The surface this binder covers is a mostly helical face of a phasin domain-containing protein from an unclassified Erythrobacter. Leucine, valine and alanine make up much of it, with polar and charged side chains scattered among them.

Target sequence: MSALPPDDMRRLRQSAFAARHPIDSMIERWQAIAANSANVAKLAGLKDATSLHHPDAFVAALDQASEWQRELAWQGVEDIEALVQSGMAALDVLHARGQDPQVPAIALWRELDAAQRSVMTMLEAL

Starting minibinder, 66 residues: MTPDPPDEEARRQFRRERKRWRIAAAIFVLFLAILAGSDGDGDGDEAPEIIRDVIEELLEIAYDDD

Predicted complex (target, then binder):
């Protein structure tokens, strides 16, 4: 006898998927990456550094992506998070020491921007 | 045996890009370890372990070329 209603089965599948591939969490993490990248751009003195990877574009690309693209996007988001966390921690240490963080902020921003472009390119691959 | 998927080049390129991001993150961690050592008023015991961990991570990335 199936004791679980269809909505509960969907929730169980989504919960197991979220443990490995949480799509809603990926969108929120991407939004955080974009926000942190904008903050890094400010520290780098980049006045016209507009994010070319708006969250709406990421959501649309994920909606059209295949399962393998979504898996790769998940792995990419994890790696970009490690990059932004490591880079911002270094900028915080420089700030605490009274040093100008601009040079490493430029390097961090360039890597973050390139990484976000690479994810979008992979998601939009034919 | 079946041939590789048509998306093989895209997957390989993306994996190469991820390796770059992981190396960049490790460089920032190494930078943190050097800053902690240079600012340290102690013997810098944490800095050698952090540097070792970063070197091991970089070596793992380098060996993950297959």
């Amino acid at each position: 006898m199936s004791a679980l209603p269809p909505d509960d089965m969907r929730r169980l599948r989504q919960s197991a998927f979220a443990a490995r591939h949480p799509i809603d969490s990926m969108i929120e993490r991407w939004q955080a990456i974009a926000a942190n990248s904008a903050n890094v751009a400010k520290l780098a003195g980049l006045k016209d550094a507009t994010s070319l990877h708006h969250p709406d574009a990421f959501v649309a690309a994920l909606d059209q992506a295949s399962e393998w693209q979504r898996e790769l996007a998940w792995q990419g988001v994890e790696d970009i998070e490690a990059l932004v966390q490591s880079g911002m921690a270094a900028l915080d240490v420089l700030h605490a020491r009274g040093q100008d963080p601009q040079v490493p902020a430029i390097a961090l921003w360039r890597e973050l921007d390139a990484a976000q472009r690479s994810v979008m390119t992979m998601l939009e691959a034919l | 045996m079946t041939p590789d998927p048509p998306d093989e080049e895209a997957r390989r390129q993306f994996r190469r890009e991820r390796k770059r991001w992981r190396i960049a993150a490790a460089i920032f961690v190494l930078f943190l370890a050097i800053l902690a050592g240079s600012d340290g008023d102690g013997d810098g015991d944490e800095a050698p372990e952090i540097i070792r961990d970063v070197i091991e991570e970089l070596l793992e990335i380098a060996y993950d070329d297959d």

Every structure and binding outcome here comes from prediction, and none is measured.

The binder lays its first helix along this face. Phe14 sits among target Leu72, Val119 and Met122, while Arg18 and Arg20 form salt bridges with target Asp79 and Glu111, respectively. Trp21 and Phe28 cover the middle, and Leu35 reaches target Arg97. Each mutant is made from the reference, meaning the best binder so far.

If the binder takes Ala10→Pro, Phe14→Glu, Ala25→Leu and Leu35→Thr, the complex is predicted to form far less readily. No reliable pose emerges, so only the old contacts offer clues. Glutamate would put a charge where Phe14 meets target Leu72, Val119 and Met122, and proline may distort the helix. Either could contribute, but the four mutations cannot be separated.

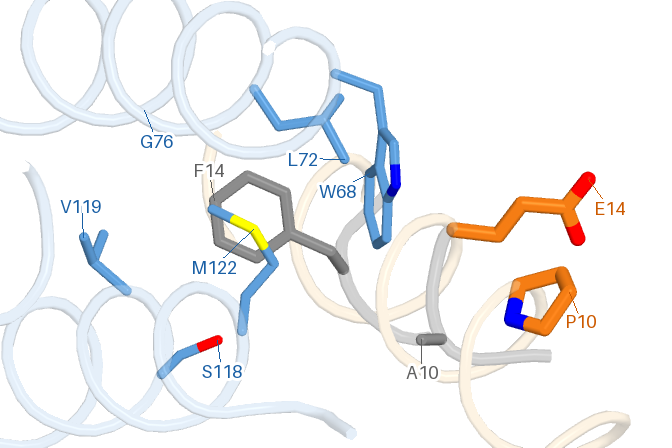
Phe14→Glu and Ala10→Pro laid onto the reference pose near target Trp68, Leu72, Val119 and Met122, with old side chains gray, new ones orange and target residues blue. In every panel, a dashed line is a polar contact in that particular model; only those that persist from model to model count as bonds in the text.

Judged against the reference, the Asp7→Val mutant has a modelled hold that is neither firmer nor looser. Valine rests against target Trp68 as aspartate does, suggesting that this contact needs no charge. Farther along, binder Asp39 loses its contact with target Arg97. The starting design remains the reference.

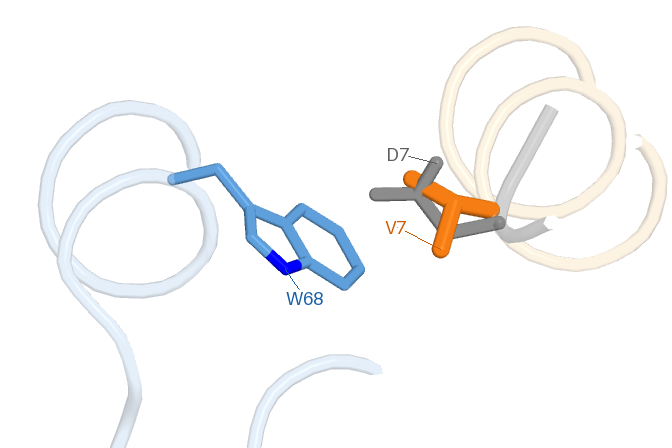
Asp7→Val beside target Trp68.

The predicted change in binding for Asp7→Glu with Ala25→Lys is an increase. Glu7 keeps the contact with target Trp68, while Lys25 reaches target Ala82 as well as Leu83, which alanine already touches. Lysine's long hydrocarbon stem may cover this patch better, although neither mutation is tested alone. Binder Phe14 slips off target Ser118. Both mutations carry forward.

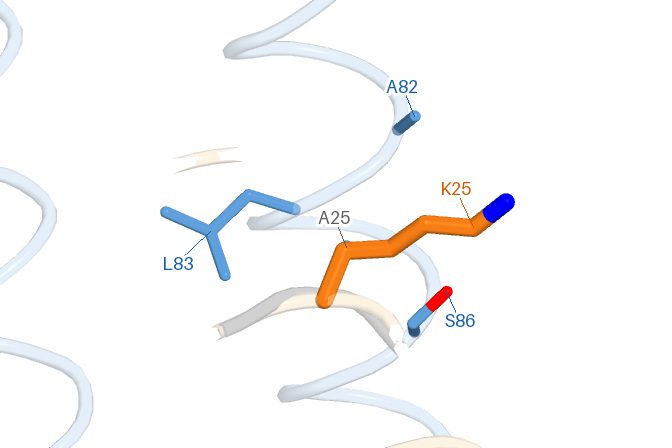
Ala25→Lys with target Ala82, Leu83 and Ser86.

For Glu7→Leu, Val29→His, Phe31→Val and Leu35→Glu, computed binding is about steady. His29 gains a hydrogen bond to target Ser86, and Glu35 trades contact with target Leu94 for a salt bridge and a backbone hydrogen bond to Arg97. Val31 still meets target Ala90 and Leu94, but Leu7 leaves target Trp68. Gains and losses may cancel, and the reference stands.

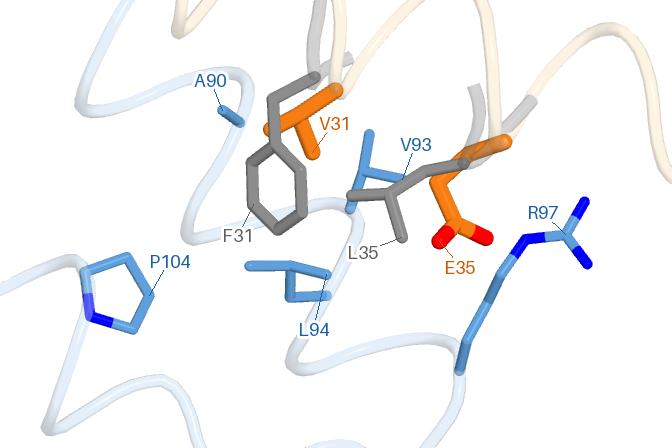
Leu35→Glu and Phe31→Val with target Ala90, Val93, Leu94 and Arg97.

Adding Glu7→Asp, Phe14→Arg, Val29→Gln and Asp39→Glu is expected to make binding much weaker. The mutant cannot be placed on the target with confidence. Asp7 merely restores the starting residue, whereas Arg14 would bring a charge into the nonpolar patch around target Leu72 and Val119. That makes it the leading suspect, though an unproven one.

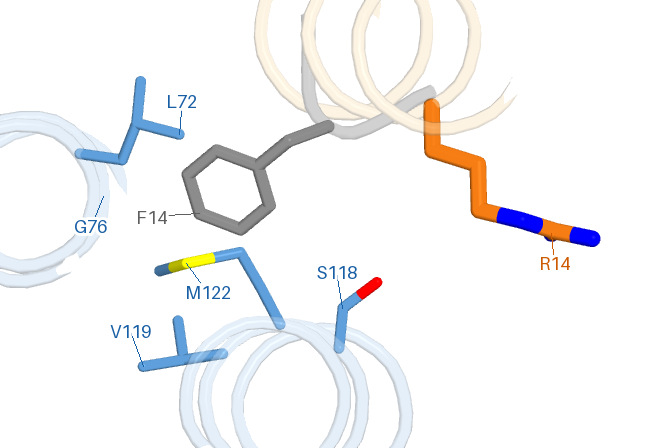
Phe14→Arg laid onto the reference pose among target Leu72, Gly76, Val119 and Met122.

With Phe14→Ile and Lys25→Thr on the binder, predicted affinity falls far below that of the reference. Again there is no dependable pose. Isoleucine is hydrophobic but may not fill the space the ring occupies, and threonine lacks lysine's reach toward target Ala82. Both also branch close to the backbone, which generally suits a helix less well.

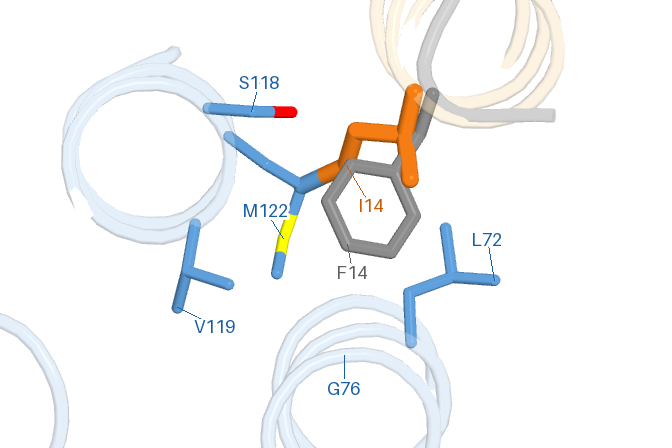
Phe14→Ile with target Leu72, Gly76, Val119 and Met122.

If the binder undergoes Ile55→Lys, its complex is predicted to form less readily. Position 55 lies on the second helix and makes no lasting contact with the target before or after, so the interface does not explain the loss. Isoleucine may help hold the binder's own fold together. It stays in the reference.

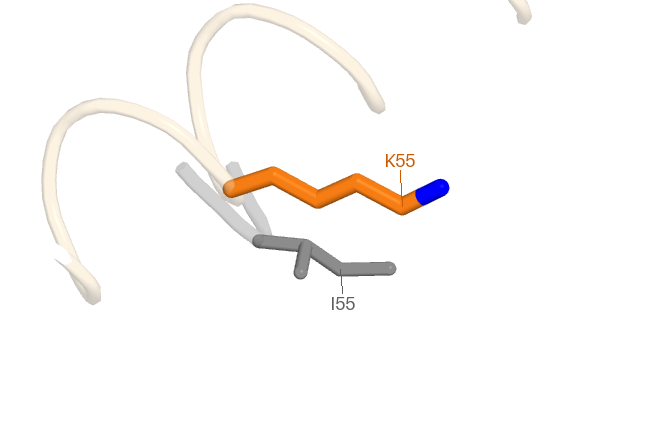
Ile55→Lys, with no target residue near enough to draw.

Compared with the reference, the mutant carrying Phe28→Ala and Leu32→Ala has about the same predicted grip. Phe28 touches target Leu83, Ser86, Gly87 and Leu108, of which alanine keeps only Ser86. Ala32 keeps target Ala90 and loses Ala89. Shedding so much contact at no evident cost suggests that these two large side chains contribute little net binding. The mutations are not retained.

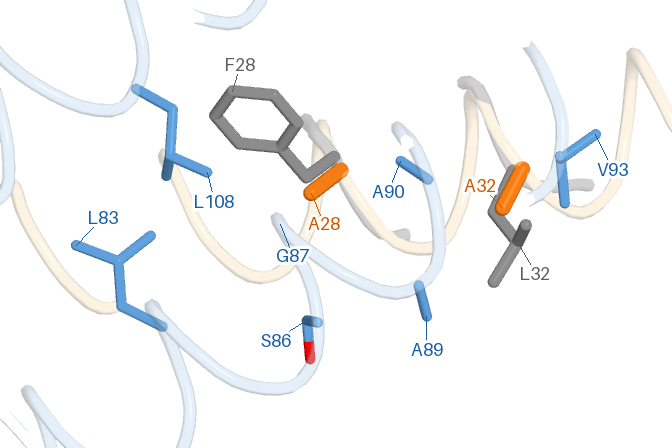
Phe28→Ala and Leu32→Ala with target Leu83, Ser86, Gly87, Ala89, Ala90 and Leu108.

The computed effect of Glu17→Pro with Arg18→Tyr is a large decrease in binding. In the reference, Glu17 hydrogen-bonds to target Ser118, and Arg18 makes a hydrogen bond to target Gln75 and a salt bridge with Asp79. The mutant yields no trustworthy pose. Tyrosine cannot supply that charge pair, and a mid-helix proline breaks backbone hydrogen bonding, so either could be responsible.

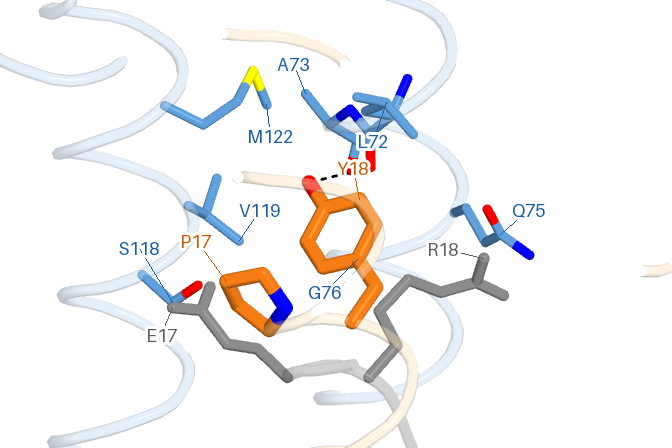
Arg18→Tyr and Glu17→Pro near target Leu72, Gln75 and Ser118.

For Glu9→Ala with Trp21→Thr, predicted binding is higher. Position 9 has no steady target contact in either form. Trp21 lies against target Gly76, Ile80, Ala115, Ser118 and Val119, whereas threonine keeps Ala115 and picks up Asp79 and Leu83. Binder Phe14 and Glu17 now press against target Ser118, and Ala24 against target Leu83, although Asp39 loses its salt bridge to target Arg97. The smaller side chain may let the helix settle closer. Both mutations enter the reference.

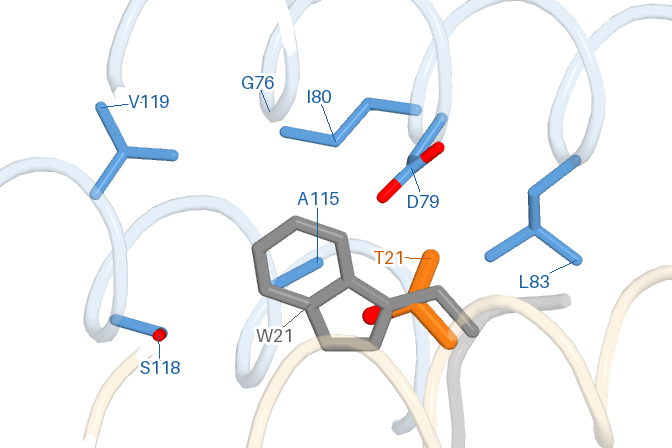
Trp21→Thr with target Gly76, Asp79, Ile80, Leu83 and Ala115.

Introducing Arg18→Pro and Leu35→Ile is expected to weaken binding greatly. No convincing complex is modelled. Proline would remove the links from Arg18 to target Gln75 and Asp79 and probably disturb the helix. Isoleucine looks like the milder change, at a position facing target Val93 and Leu94, but its share is unknown.

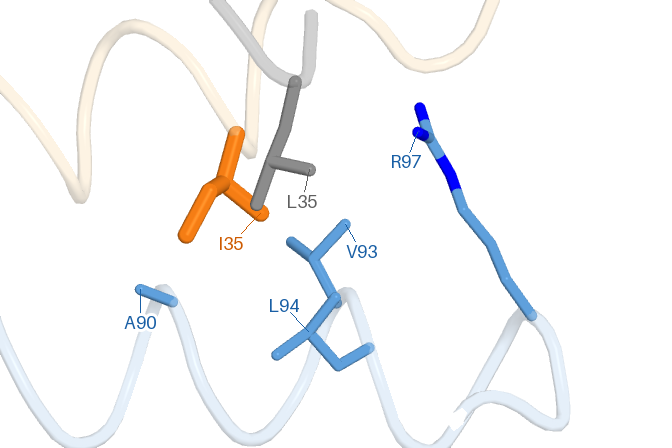
Leu35→Ile laid onto the reference pose beside target Ala90, Val93, Leu94 and Arg97.

With Ala10→Val, Phe28→His, Gly37→Leu and Glu60→Ala on the binder, modelled affinity rises above that of the reference. Ala10 touches only target Trp68, while valine also reaches Met122, Ala125 and Leu126, plausibly filling a hydrophobic corner. His28 keeps most of the old ring's neighbours, exchanging target Ala107 for Leu83, and binder Asp39 regains its salt bridge to target Arg97. Positions 37 and 60 make no persistent target contact. Val10 offers the clearest explanation, but it is not isolated, and all four carry forward.

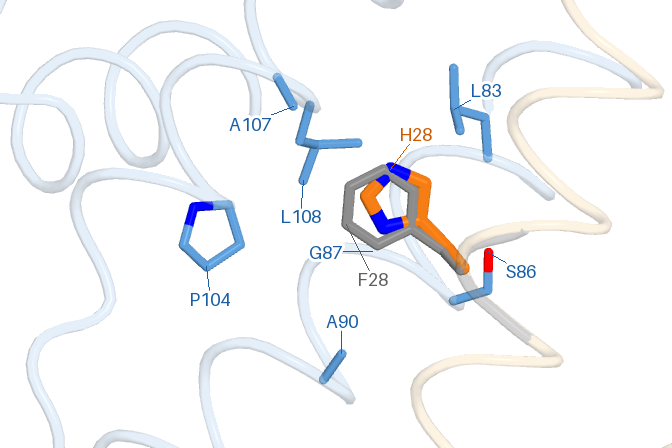
Phe28→His with target Leu83, Ser86, Gly87, Ala107 and Leu108.

Set against this reference, the mutant with Phe14→Ala and His28→Ile has a looser predicted hold. Ala14 retains target Met122 but loses Leu72, Ser118 and Val119. Ile28 retains target Ser86 and Gly87 but loses Leu83 and Leu108. Since an earlier mutant tolerates alanine at position 28, the missing ring at position 14 is the likelier cause.

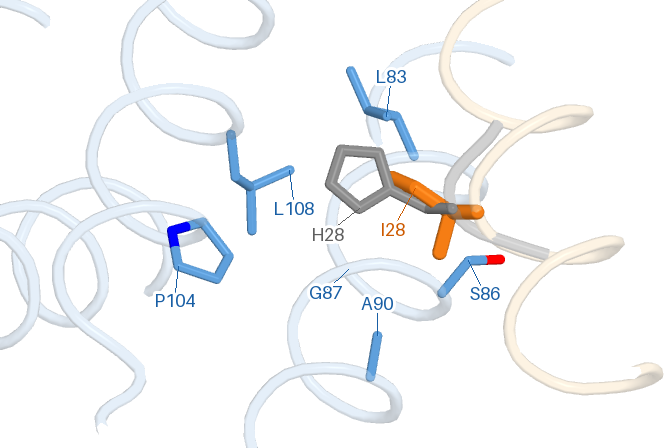
His28→Ile with target Leu83, Ser86, Gly87 and Leu108.

The expected change for Val10→Tyr, Glu17→Asp, Arg18→Glu and Arg20→Trp is a steep drop in binding. The pose is too uncertain to read. Glu18 would face target Asp79 with a like charge, and Trp20 cannot keep the salt bridge to target Glu111. Tyrosine may also crowd the corner that Val10 occupies, and the shorter Asp17 may miss target Ser118.

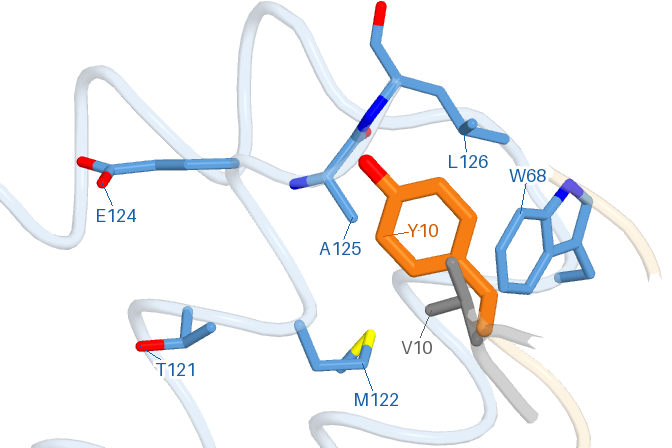
Val10→Tyr laid onto the reference pose near target Trp68, Met122, Ala125 and Leu126.

For Ser38→Glu, computed binding is higher. Serine's hydrogen bond to target Arg97 becomes a salt bridge, alongside the one from binder Asp39. Leu35 also comes to rest against that arginine, while Asp39 no longer packs against it and His28 leaves target Leu83. Here the gain belongs to a single mutation, probably through better charge pairing. Glu38 joins the reference.

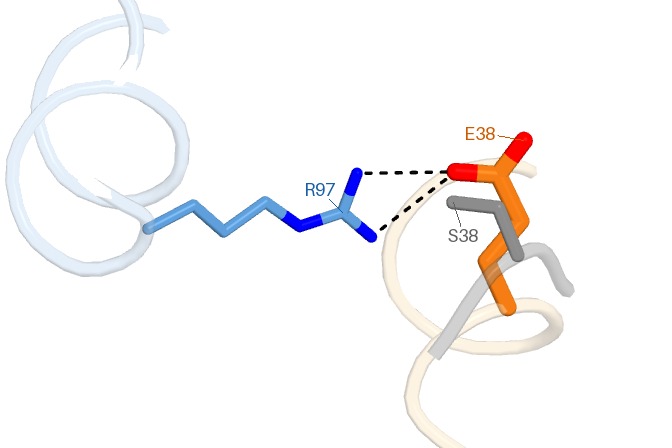
Ser38→Glu beside target Arg97.

Adding Val10→Phe and Ala24→Val is predicted to make binding weaker. Phe10 keeps only target Ala125, losing Trp68, Met122 and Leu126, which suggests that the ring is too large for the corner. Val24 meets target Leu83 and Glu111 just as alanine does. However, nearby Thr21 loses target Ala115, and His28 loses target Leu108 while gaining hydrogen bonds to Ser86 and the Gly87 backbone, so bulk at position 24 may matter too. The reference is unchanged.

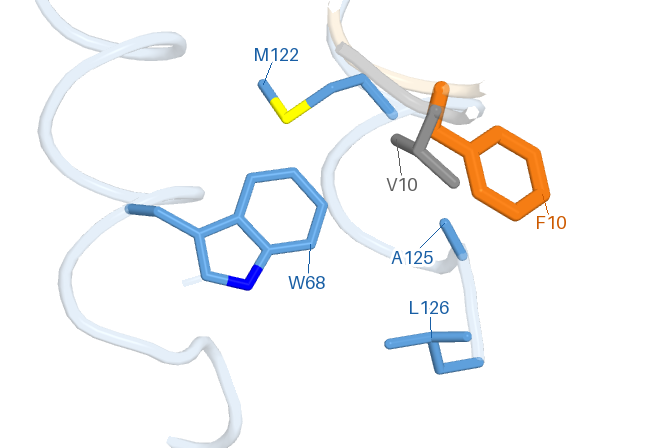
Val10→Phe with target Trp68, Met122, Ala125 and Leu126.

The best design overall carries Asp7→Glu, Glu9→Ala, Ala10→Val, Trp21→Thr, Ala25→Lys, Phe28→His, Gly37→Leu, Ser38→Glu and Glu60→Ala. It is predicted to bind far better than the start, and its interface is modelled with confidence.

Final sequence: MTPDPPEEAVRRQFRRERKRTRIAKAIHVLFLAILALEDGDGDGDEAPEIIRDVIEELLAIAYDDD

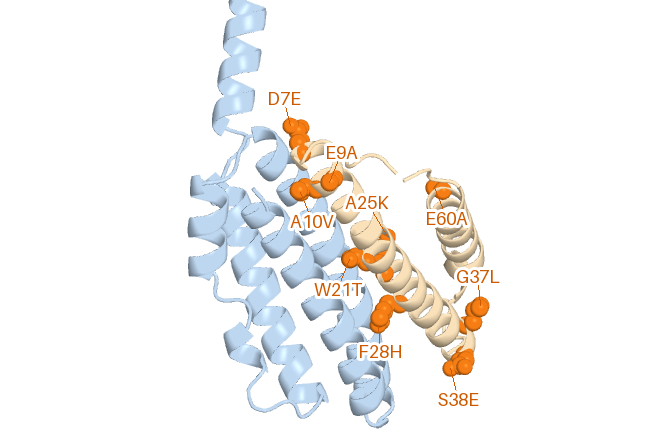
The whole final complex, with the target pale blue, the binder pale orange and side chains that differ from the start shown as orange spheres.

Against this target, the predictions favor an unbroken helix with a hydrophobic anchor near one end and acidic residues at the other. The anchor is Phe14, against target Leu72, Val119 and Met122, supported by a compact valine at position 10 beside target Trp68 and Leu126. In the middle, they favor Arg18 facing target Gln75 and Asp79, with Arg20 paired to target Glu111. Every mutant that replaces Phe14 or Arg18 fares worse, although each carries other mutations too. A small threonine at position 21 and a long lysine at 25, both near target Leu83, accompany predicted gains. The cleanest evidence is for glutamate at position 38, opposite target Arg97.

Binder positions 28, 31 and 32 appear to tolerate smaller side chains, and position 7 accepts acidic or nonpolar ones. The predictions argue against proline within the contacting stretch from position 10 to 18, a charged or smaller residue at 14, an aromatic ring at 10, loss of the positive charge at 18, and lysine in place of Ile55 on the second helix.